# Substitutions in a minibinder against dimethyladenosine transferase

The starting design is a 63-residue minibinder with three helices, and its target is a dimethyladenosine transferase from Actinomycetota.

Target sequence: MQGNVVSVERVIRAPAESIFALLSDAGKHSSFDGSGTVDHSAQRSQPLSLGSKFGMSMRSRPESLFLPYRTTNTVVEFEPDRRIAWKTTIGPGGLIGGRIWRYELEPVDGGTLVRESWDVSEDRQRPMLKLGSMPRQAEDGMRATLERIAALVEP

Starting design: MVKEYIILFFKILALDFNLSEEEMEEMLEVFSEYYPDYGITEEEFEEIVEEIEEFMKELEEEQ

Structure prediction before any mutation:
């Protein structure tokens, strides 16, 4: 983690447009987030642009509903086929949360260099987010995400 | 209201990052320096700690 940011990179053997099409549609995020924790409404097409809001729900268990919650993701950076980022918050007013998930796409020989970043610089709880294993787990999760995106878009 | 959102924040982190009790205790110690910034009273902070400790015990029993 360099300062308040963890980043991973991967060259994905696909055009930037194919990768950005996944990232810029919230209904497709469950396909590369890979956990199966997103409810079925998240698979419906939801094109994103600057200022778009979309939610992420925890999977409820049939026997109990421990966390009937939603995070709110707000698109804060949007450059077609080049860059998209969203800020994750809990509750009204931005008091809880503020971490940013960012994707940057650069065409290269043989495909697209994709950088994914977890940026806690604007998160009001960042001293706690930087503790323990959370930065390493964010890095591992982002590497897995890029692997899943590659599997969806590469020939 | 703020108290409930803060409890939710800790619970979400515990699940998303598979935090240990020791990691959660460290986070709560850091939060003990900051809770007044959220309008949280000392009594409310103690309630948050109790709720999170109980939550962590429940998570371990499910393993």
């Amino acid at each position: 983690m360099q300062g308040n940011v963890v980043s991973v990179e991967r060259v994905i053997r696909a055009p930037a447009e194919s990768i950005f099409a996944l990232l810029s549609d919230a209904g497709k995020h469950s396909s590369f987030d890979g956990s199966g924790t997103v409810d079925h409404s998240a698979q419906r097409s939801q094109p994103l642009s600057l200022g778009s809001k979309f939610g992420m729900s925890m999977r409820s268990r049939p026997e109990s509903l421990f966390l009937p919650y939603r995070t709110t993701n707000t698109v804060v950076e949007f450059e077609p086929d080049r860059r998209i980022a969203w800020k994750t918050t809990i509750g009204p007013g931005g008091l809880i949360g503020g971490r940013i998930w960012r994707y940057e796409l650069e065409p290269v020989d043989g495909g697209t260099l994709v950088r994914e970043s977890w940026d806690v610089s604007e998160d009001r709880q960042r001293p706690m987010l930087k503790l323990g294993s959370m930065p390493r787990q964010a890095e591992d999760g982002m590497r897995a995400t890029l692997e899943r995106i590659a599997a969806l878009v590469e020939p | 209201m703020v108290k409930e959102y803060i409890i939710l924040f800790f619970k979400i982190l515990a699940l998303d990052f598979n935090l240990s009790e020791e990691e959660m205790e460290e986070m709560l110690e850091v939060f003990s320096e900051y809770y007044p910034d959220y309008g949280i009273t000392e009594e409310e902070f103690e309630e948050i700690v109790e709720e999170i400790e109980e939550f962590m015990k429940e998570l371990e029993e499910e393993q």

The binder's first helix lays mostly hydrophobic side chains against target Leu67, Tyr69, the loop from Ile90 to Ile96, Met128 and Met134. The binder's following loop reaches target Met134 and Gln137, and its second helix runs along the target from Arg124 to Met134. All structures and changes in binding described here are computed, not measured.

Each variant is compared with the template, the best design up to that point.

## M27Y

Problem: What does M27Y do to binding?

Solution: It is predicted to weaken binding. Binder Met27, in the second helix, rests against target Met134. The tyrosine variant cannot be placed on the target with confidence, so its contacts are unknown. A rigid, polar-tipped ring may fit poorly where a flexible methionine sits.

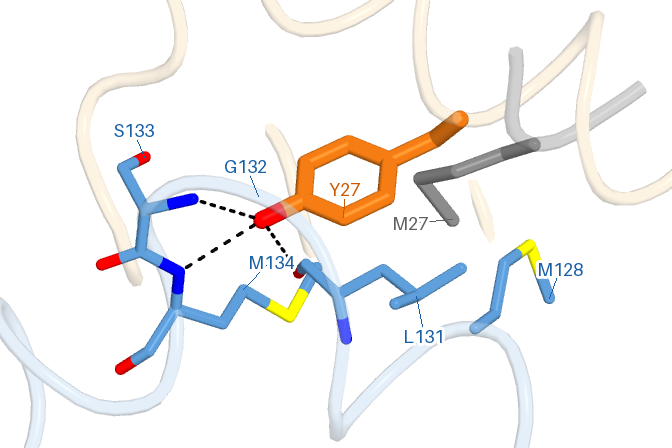
M27Y beside target Met128, Leu131 and Met134, with the old side chain gray, the new one orange and target residues blue. In every panel, a dashed line is a polar contact in that particular model; the description keeps to bonds found in a majority of the models.

## F17Y

Problem: What is your best estimate: does F17Y strengthen, weaken or preserve binding?

Solution: Weakens, by this estimate. Binder Phe17, in the loop, contacts target Trp118, Met134 and Gln137, with a backbone hydrogen bond to the last. The added hydroxyl may be costly to bury, but the variant has no reliable pose to support that inference.

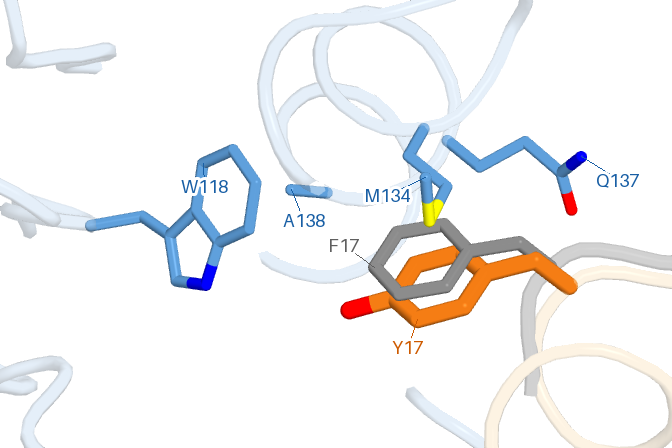
F17Y with target Trp118, Met134, Gln137 and Ala138.

## E62W

Problem: Before I order E62W, does it hurt binding?

Solution: No, it is predicted to be essentially neutral. Binder Glu62, in the third helix, has no lasting contact here, while tryptophan meets target Pro62. The added contact brings no clear benefit, so glutamate stays.

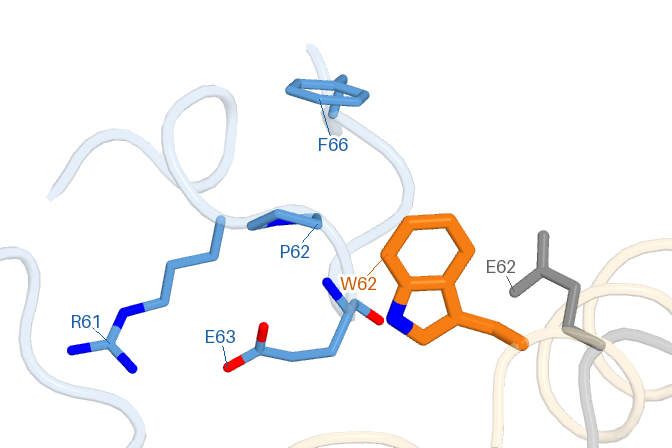
E62W with target Arg61, Pro62, Glu63 and Phe66.

## L19V

Problem: What does L19V do to binding?

Solution: It greatly strengthens predicted binding, and this variant becomes the template. Binder Leu19, in the loop, lies against target Met134, which the shorter valine only grazes.

Elsewhere, binder Asp16 gains contact with target Thr37 and a hydrogen bond to target Ser60. Binder Phe9 replaces binder Leu13 against target Leu129, and binder Phe17 loses its packing against target Gln137. The smaller side chain may help indirectly, by letting its neighbours settle differently.

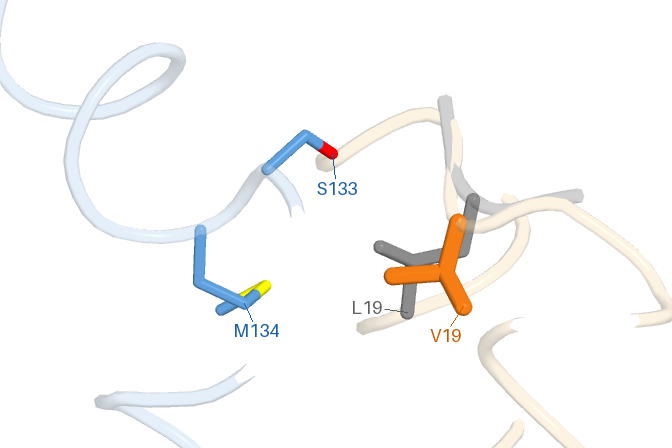
L19V with target Ser133 and Met134.

## N18Y

Problem: Would you estimate that N18Y strengthens, weakens or preserves binding?

Solution: Preserves it, by this estimate. Binder Asn18, in the loop, brushes target Arg61 and Gln137. Tyrosine packs against both and hydrogen-bonds to the arginine, but these polar partners may be just as well served by water. The template is unchanged.

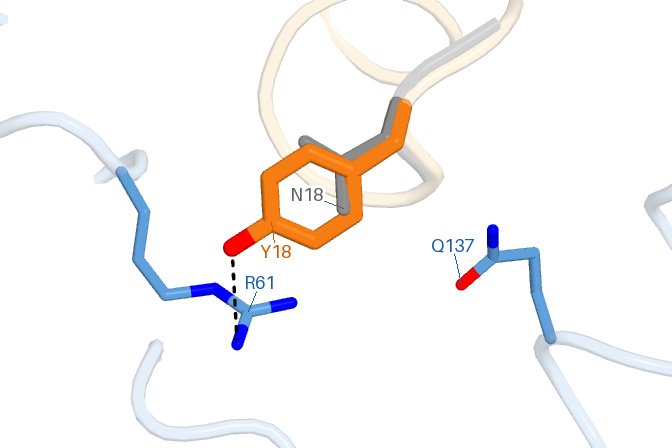
N18Y with target Arg61 and Gln137.

## V2L

Problem: Before V2L goes on the order sheet, does it hurt binding?

Solution: Yes, predicted binding suffers badly. Valine and leucine both contact target Leu95 from the start of the first helix, but with leucine, binder Tyr5 and Tyr38 lose their hold on that residue. The longer side chain may crowd them off a shared partner.

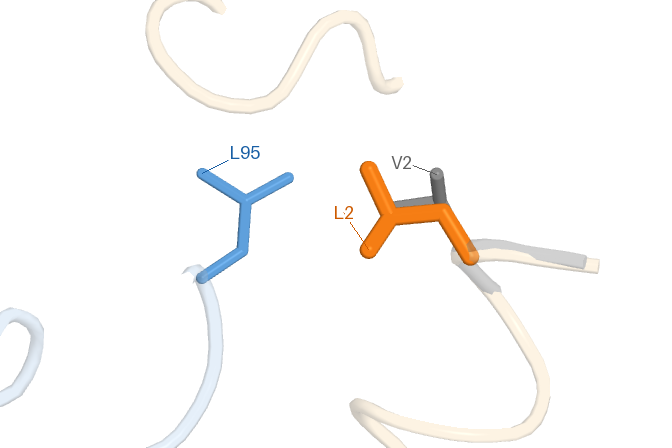
V2L with target Leu95.

## E23L

Problem: What does E23L do to binding?

Solution: It strengthens binding in the model and is carried forward with L19V. Binder Glu23, in the second helix, hydrogen-bonds to the backbone and side chain of target Ser133. Leucine trades those bonds for packing against target Leu131 and Gly132. Covering nonpolar surface plausibly pays more here than hydrogen bonds that compete with water.

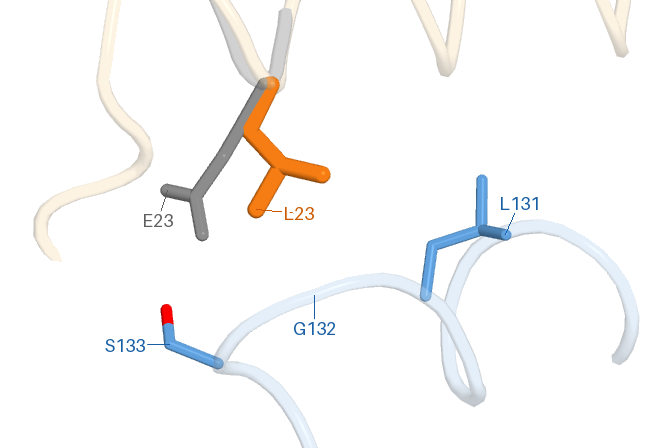
E23L with target Leu131, Gly132 and Ser133.

## Y5D

Problem: By your best estimate, does Y5D strengthen, weaken or preserve binding?

Solution: Weakens it greatly, by this estimate. Binder Tyr5, in the first helix, spreads across target Ile90, Gly91, Pro92 and Leu95, whereas aspartate meets only target Ile96. Binder Lys11 and Tyr38 also lose packing. A short, charged side chain seems a poor cover for this nonpolar loop.

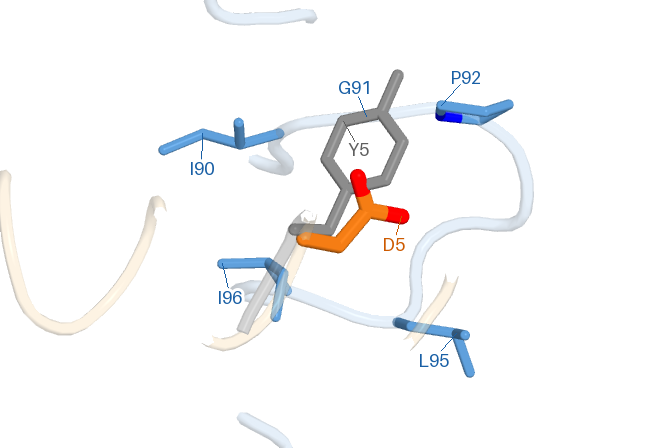
Y5D with target Ile90, Gly91, Pro92, Leu95 and Ile96.

## F9L

Problem: Before I order F9L, does it hurt binding?

Solution: Yes, binding is expected to suffer. Binder Phe9, in the first helix, spans target Ile96, Gln125, Met128 and Leu129. Leucine keeps only the first two, although binder Tyr5 picks up target Ile96. The ring's reach appears to matter.

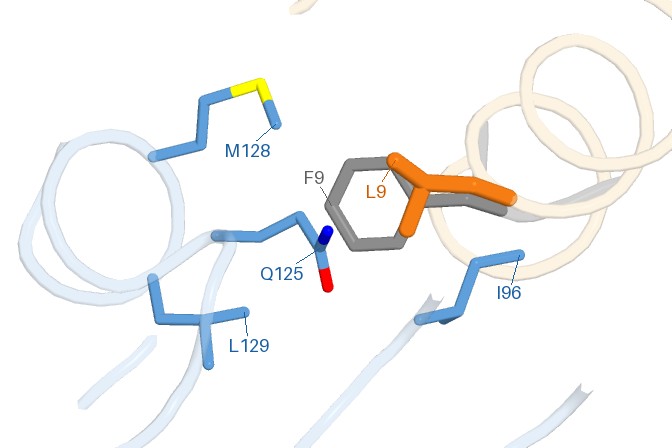
F9L with target Ile96, Gln125, Met128 and Leu129.

## F10G

Problem: What does F10G do to binding?

Solution: It sharply weakens predicted binding. Binder Phe10 sits against target Met128, and glycine keeps no stable contact. Binder Phe9 also loses target Met128 and Leu129, and binder Tyr5 loses target Leu95. Besides removing the ring, glycine may loosen the first helix, which would explain the wider losses.

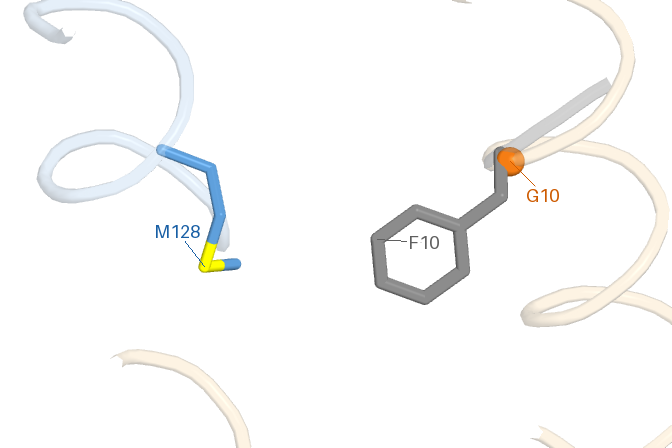
F10G with target Met128.

## E62A

Problem: Would you expect E62A to strengthen, weaken or preserve binding?

Solution: Preserves it, by this estimate. In the current template, binder Glu62 hydrogen-bonds to target Ser64 and contacts target Leu65, while alanine only skims them. Taken with E62W, this suggests that the position contributes little. Glutamate stays.

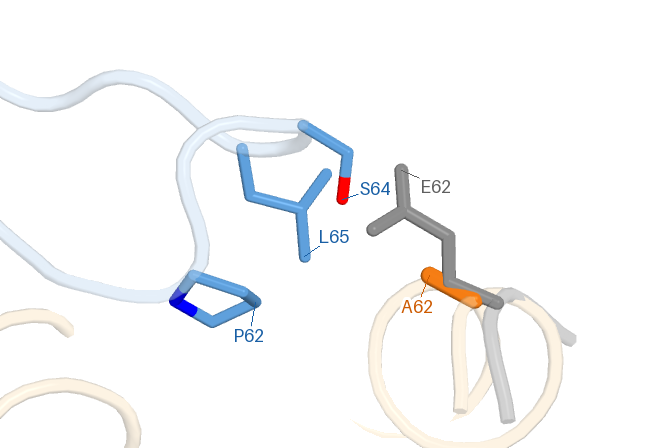
E62A with target Pro62, Ser64 and Leu65.

## Y34L

Problem: Before Y34L goes on the order sheet, does it hurt binding?

Solution: No, it is predicted to help, and it joins the template. Binder Tyr34, in the second helix, rests on target Pro127, and so does leucine. The contacts do not explain the gain, though leucine's greater preference for helices could contribute.

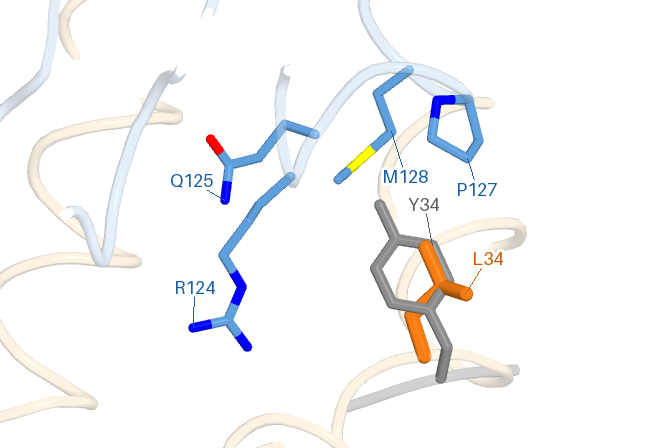
Y34L with target Arg124, Gln125, Pro127 and Met128.

## F9M

Problem: What does F9M do to binding?

Solution: It weakens computed binding. Like leucine at this position, methionine keeps target Ile96 and Gln125 but loses target Met128 and Leu129. Binder Asp37 gains a backbone hydrogen bond to target Arg124, while binder Leu13 and Glu26 lose target Met134 and Leu131, respectively. Both replacements of binder Phe9 suggest that hydrophobicity cannot stand in for the ring's shape.

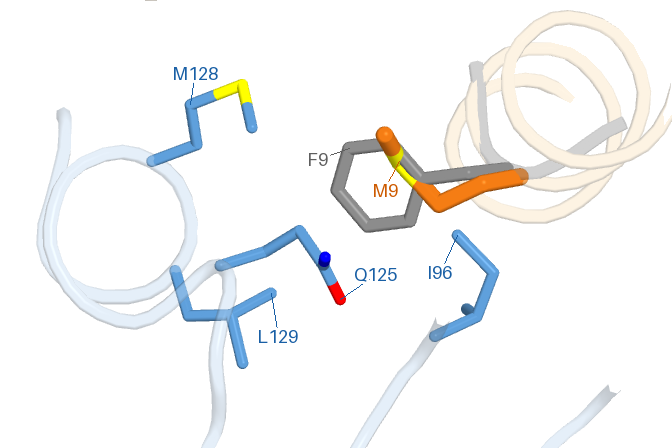
F9M with target Ile96, Gln125, Met128 and Leu129.

## K11I

Problem: What is your best estimate: does K11I strengthen, weaken or preserve binding?

Solution: Weakens it greatly, by this estimate. Binder Lys11, in the first helix, leans on target Leu67, probably through its long hydrocarbon stem. Isoleucine hardly reaches that residue, and binder Leu8 and Leu15 lose it too. New contacts elsewhere with target Ile90 and Leu129 apparently fail to compensate. A more hydrophobic residue does not always pack better.

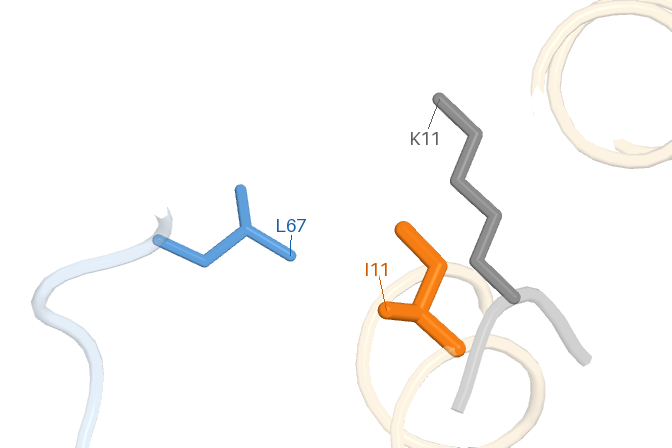
K11I with target Leu67.

## D37K

Problem: Before I order D37K, does it hurt binding?

Solution: Yes, modelled binding suffers severely. Binder Asp37, in the second helix, lightly touches target Arg124, while lysine finds no steady partner. Placing a positive charge near arginine may turn attraction into repulsion. The first helix also gains contacts with target Thr37, Ile90 and Leu129 and loses others with target Arg61, Leu95 and Met134, so the cause is uncertain.

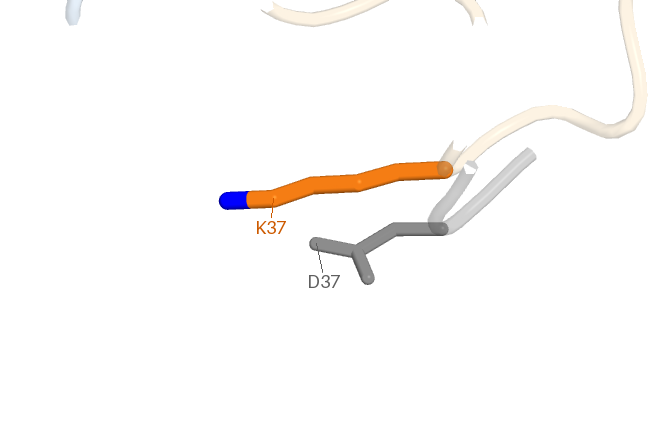
D37K, with no target residue close enough to be drawn.

## I12V

Problem: What does I12V do to binding?

Solution: It is predicted to weaken binding. Binder Ile12, in the first helix, contacts target Tyr69, as does valine. However, binder Leu15 loses target Arg61, and binder Glu26 loses target Leu131. Being one carbon smaller, valine may leave a looser fit.

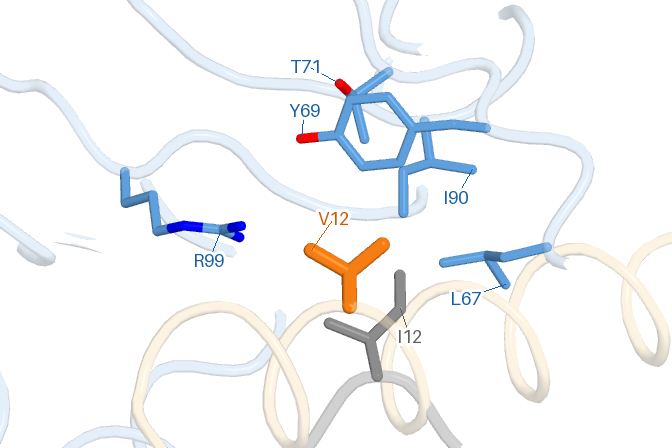
I12V with target Leu67, Tyr69, Thr71, Ile90 and Arg99.

## F31H

Problem: Would you estimate that F31H strengthens, weakens or preserves binding?

Solution: Weakens it greatly, by this estimate. Binder Phe31, in the second helix, lies against target Met128. Histidine keeps that contact, but binder Tyr38 loses its packing against target Arg124. The smaller, polar ring probably suits the hydrophobic cluster around the methionine less well.

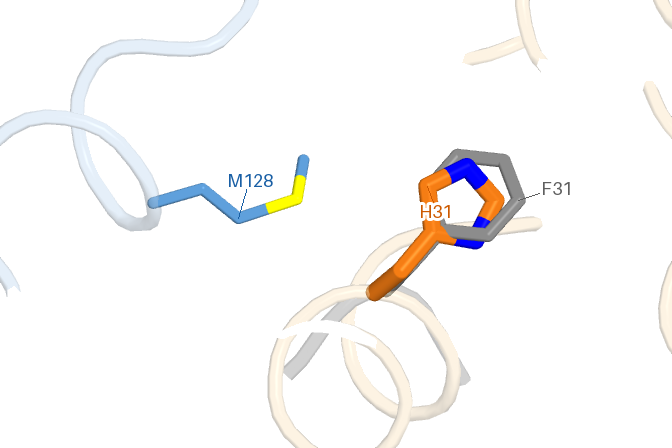
F31H with target Met128.

## L19V+E23L+Y34L

The best design carries these three substitutions. It is predicted to bind far better than the start, and its interface is modelled with confidence.

Final design: MVKEYIILFFKILALDFNVSEELMEEMLEVFSELYPDYGITEEEFEEIVEEIEEFMKELEEEQ

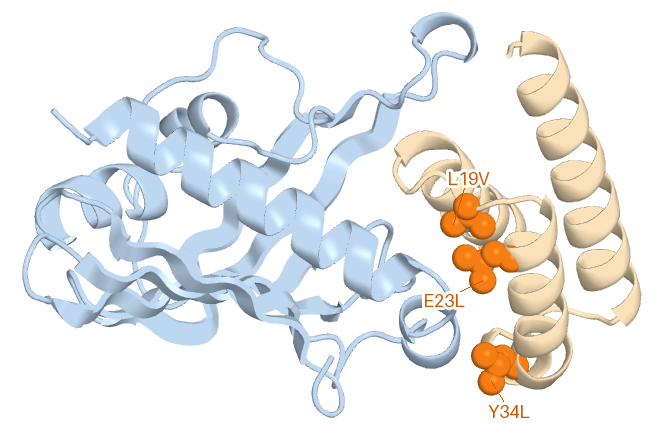
The final complex, with the target pale blue, the binder pale orange and the side chains of L19V+E23L+Y34L as orange spheres.

## What this target wants

The predictions favor a closely fitted hydrophobic face on the binder's first two helices. Aromatic rings appear to carry much of it: binder Tyr5 over the target loop around Pro92, and binder Phe9, Phe10 and Phe31 around target Met128. Shape matters alongside them, with binder Val2 preferred at target Leu95, binder Lys11 at target Leu67 and binder Ile12 at target Tyr69.

They also favor a compact valine at binder position 19, leucines at 23 and 34 facing target Leu131 and Pro127, and aspartate over lysine at binder position 37. Binder positions 18 and 62 tolerate the substitutions tried without clear benefit.

On the binder, the predictions argue against replacing those rings with smaller or more polar side chains, putting tyrosine at 17 or 27, lengthening the side chain at 2, shortening those at 11 or 12, and bringing a positive charge near target Arg124.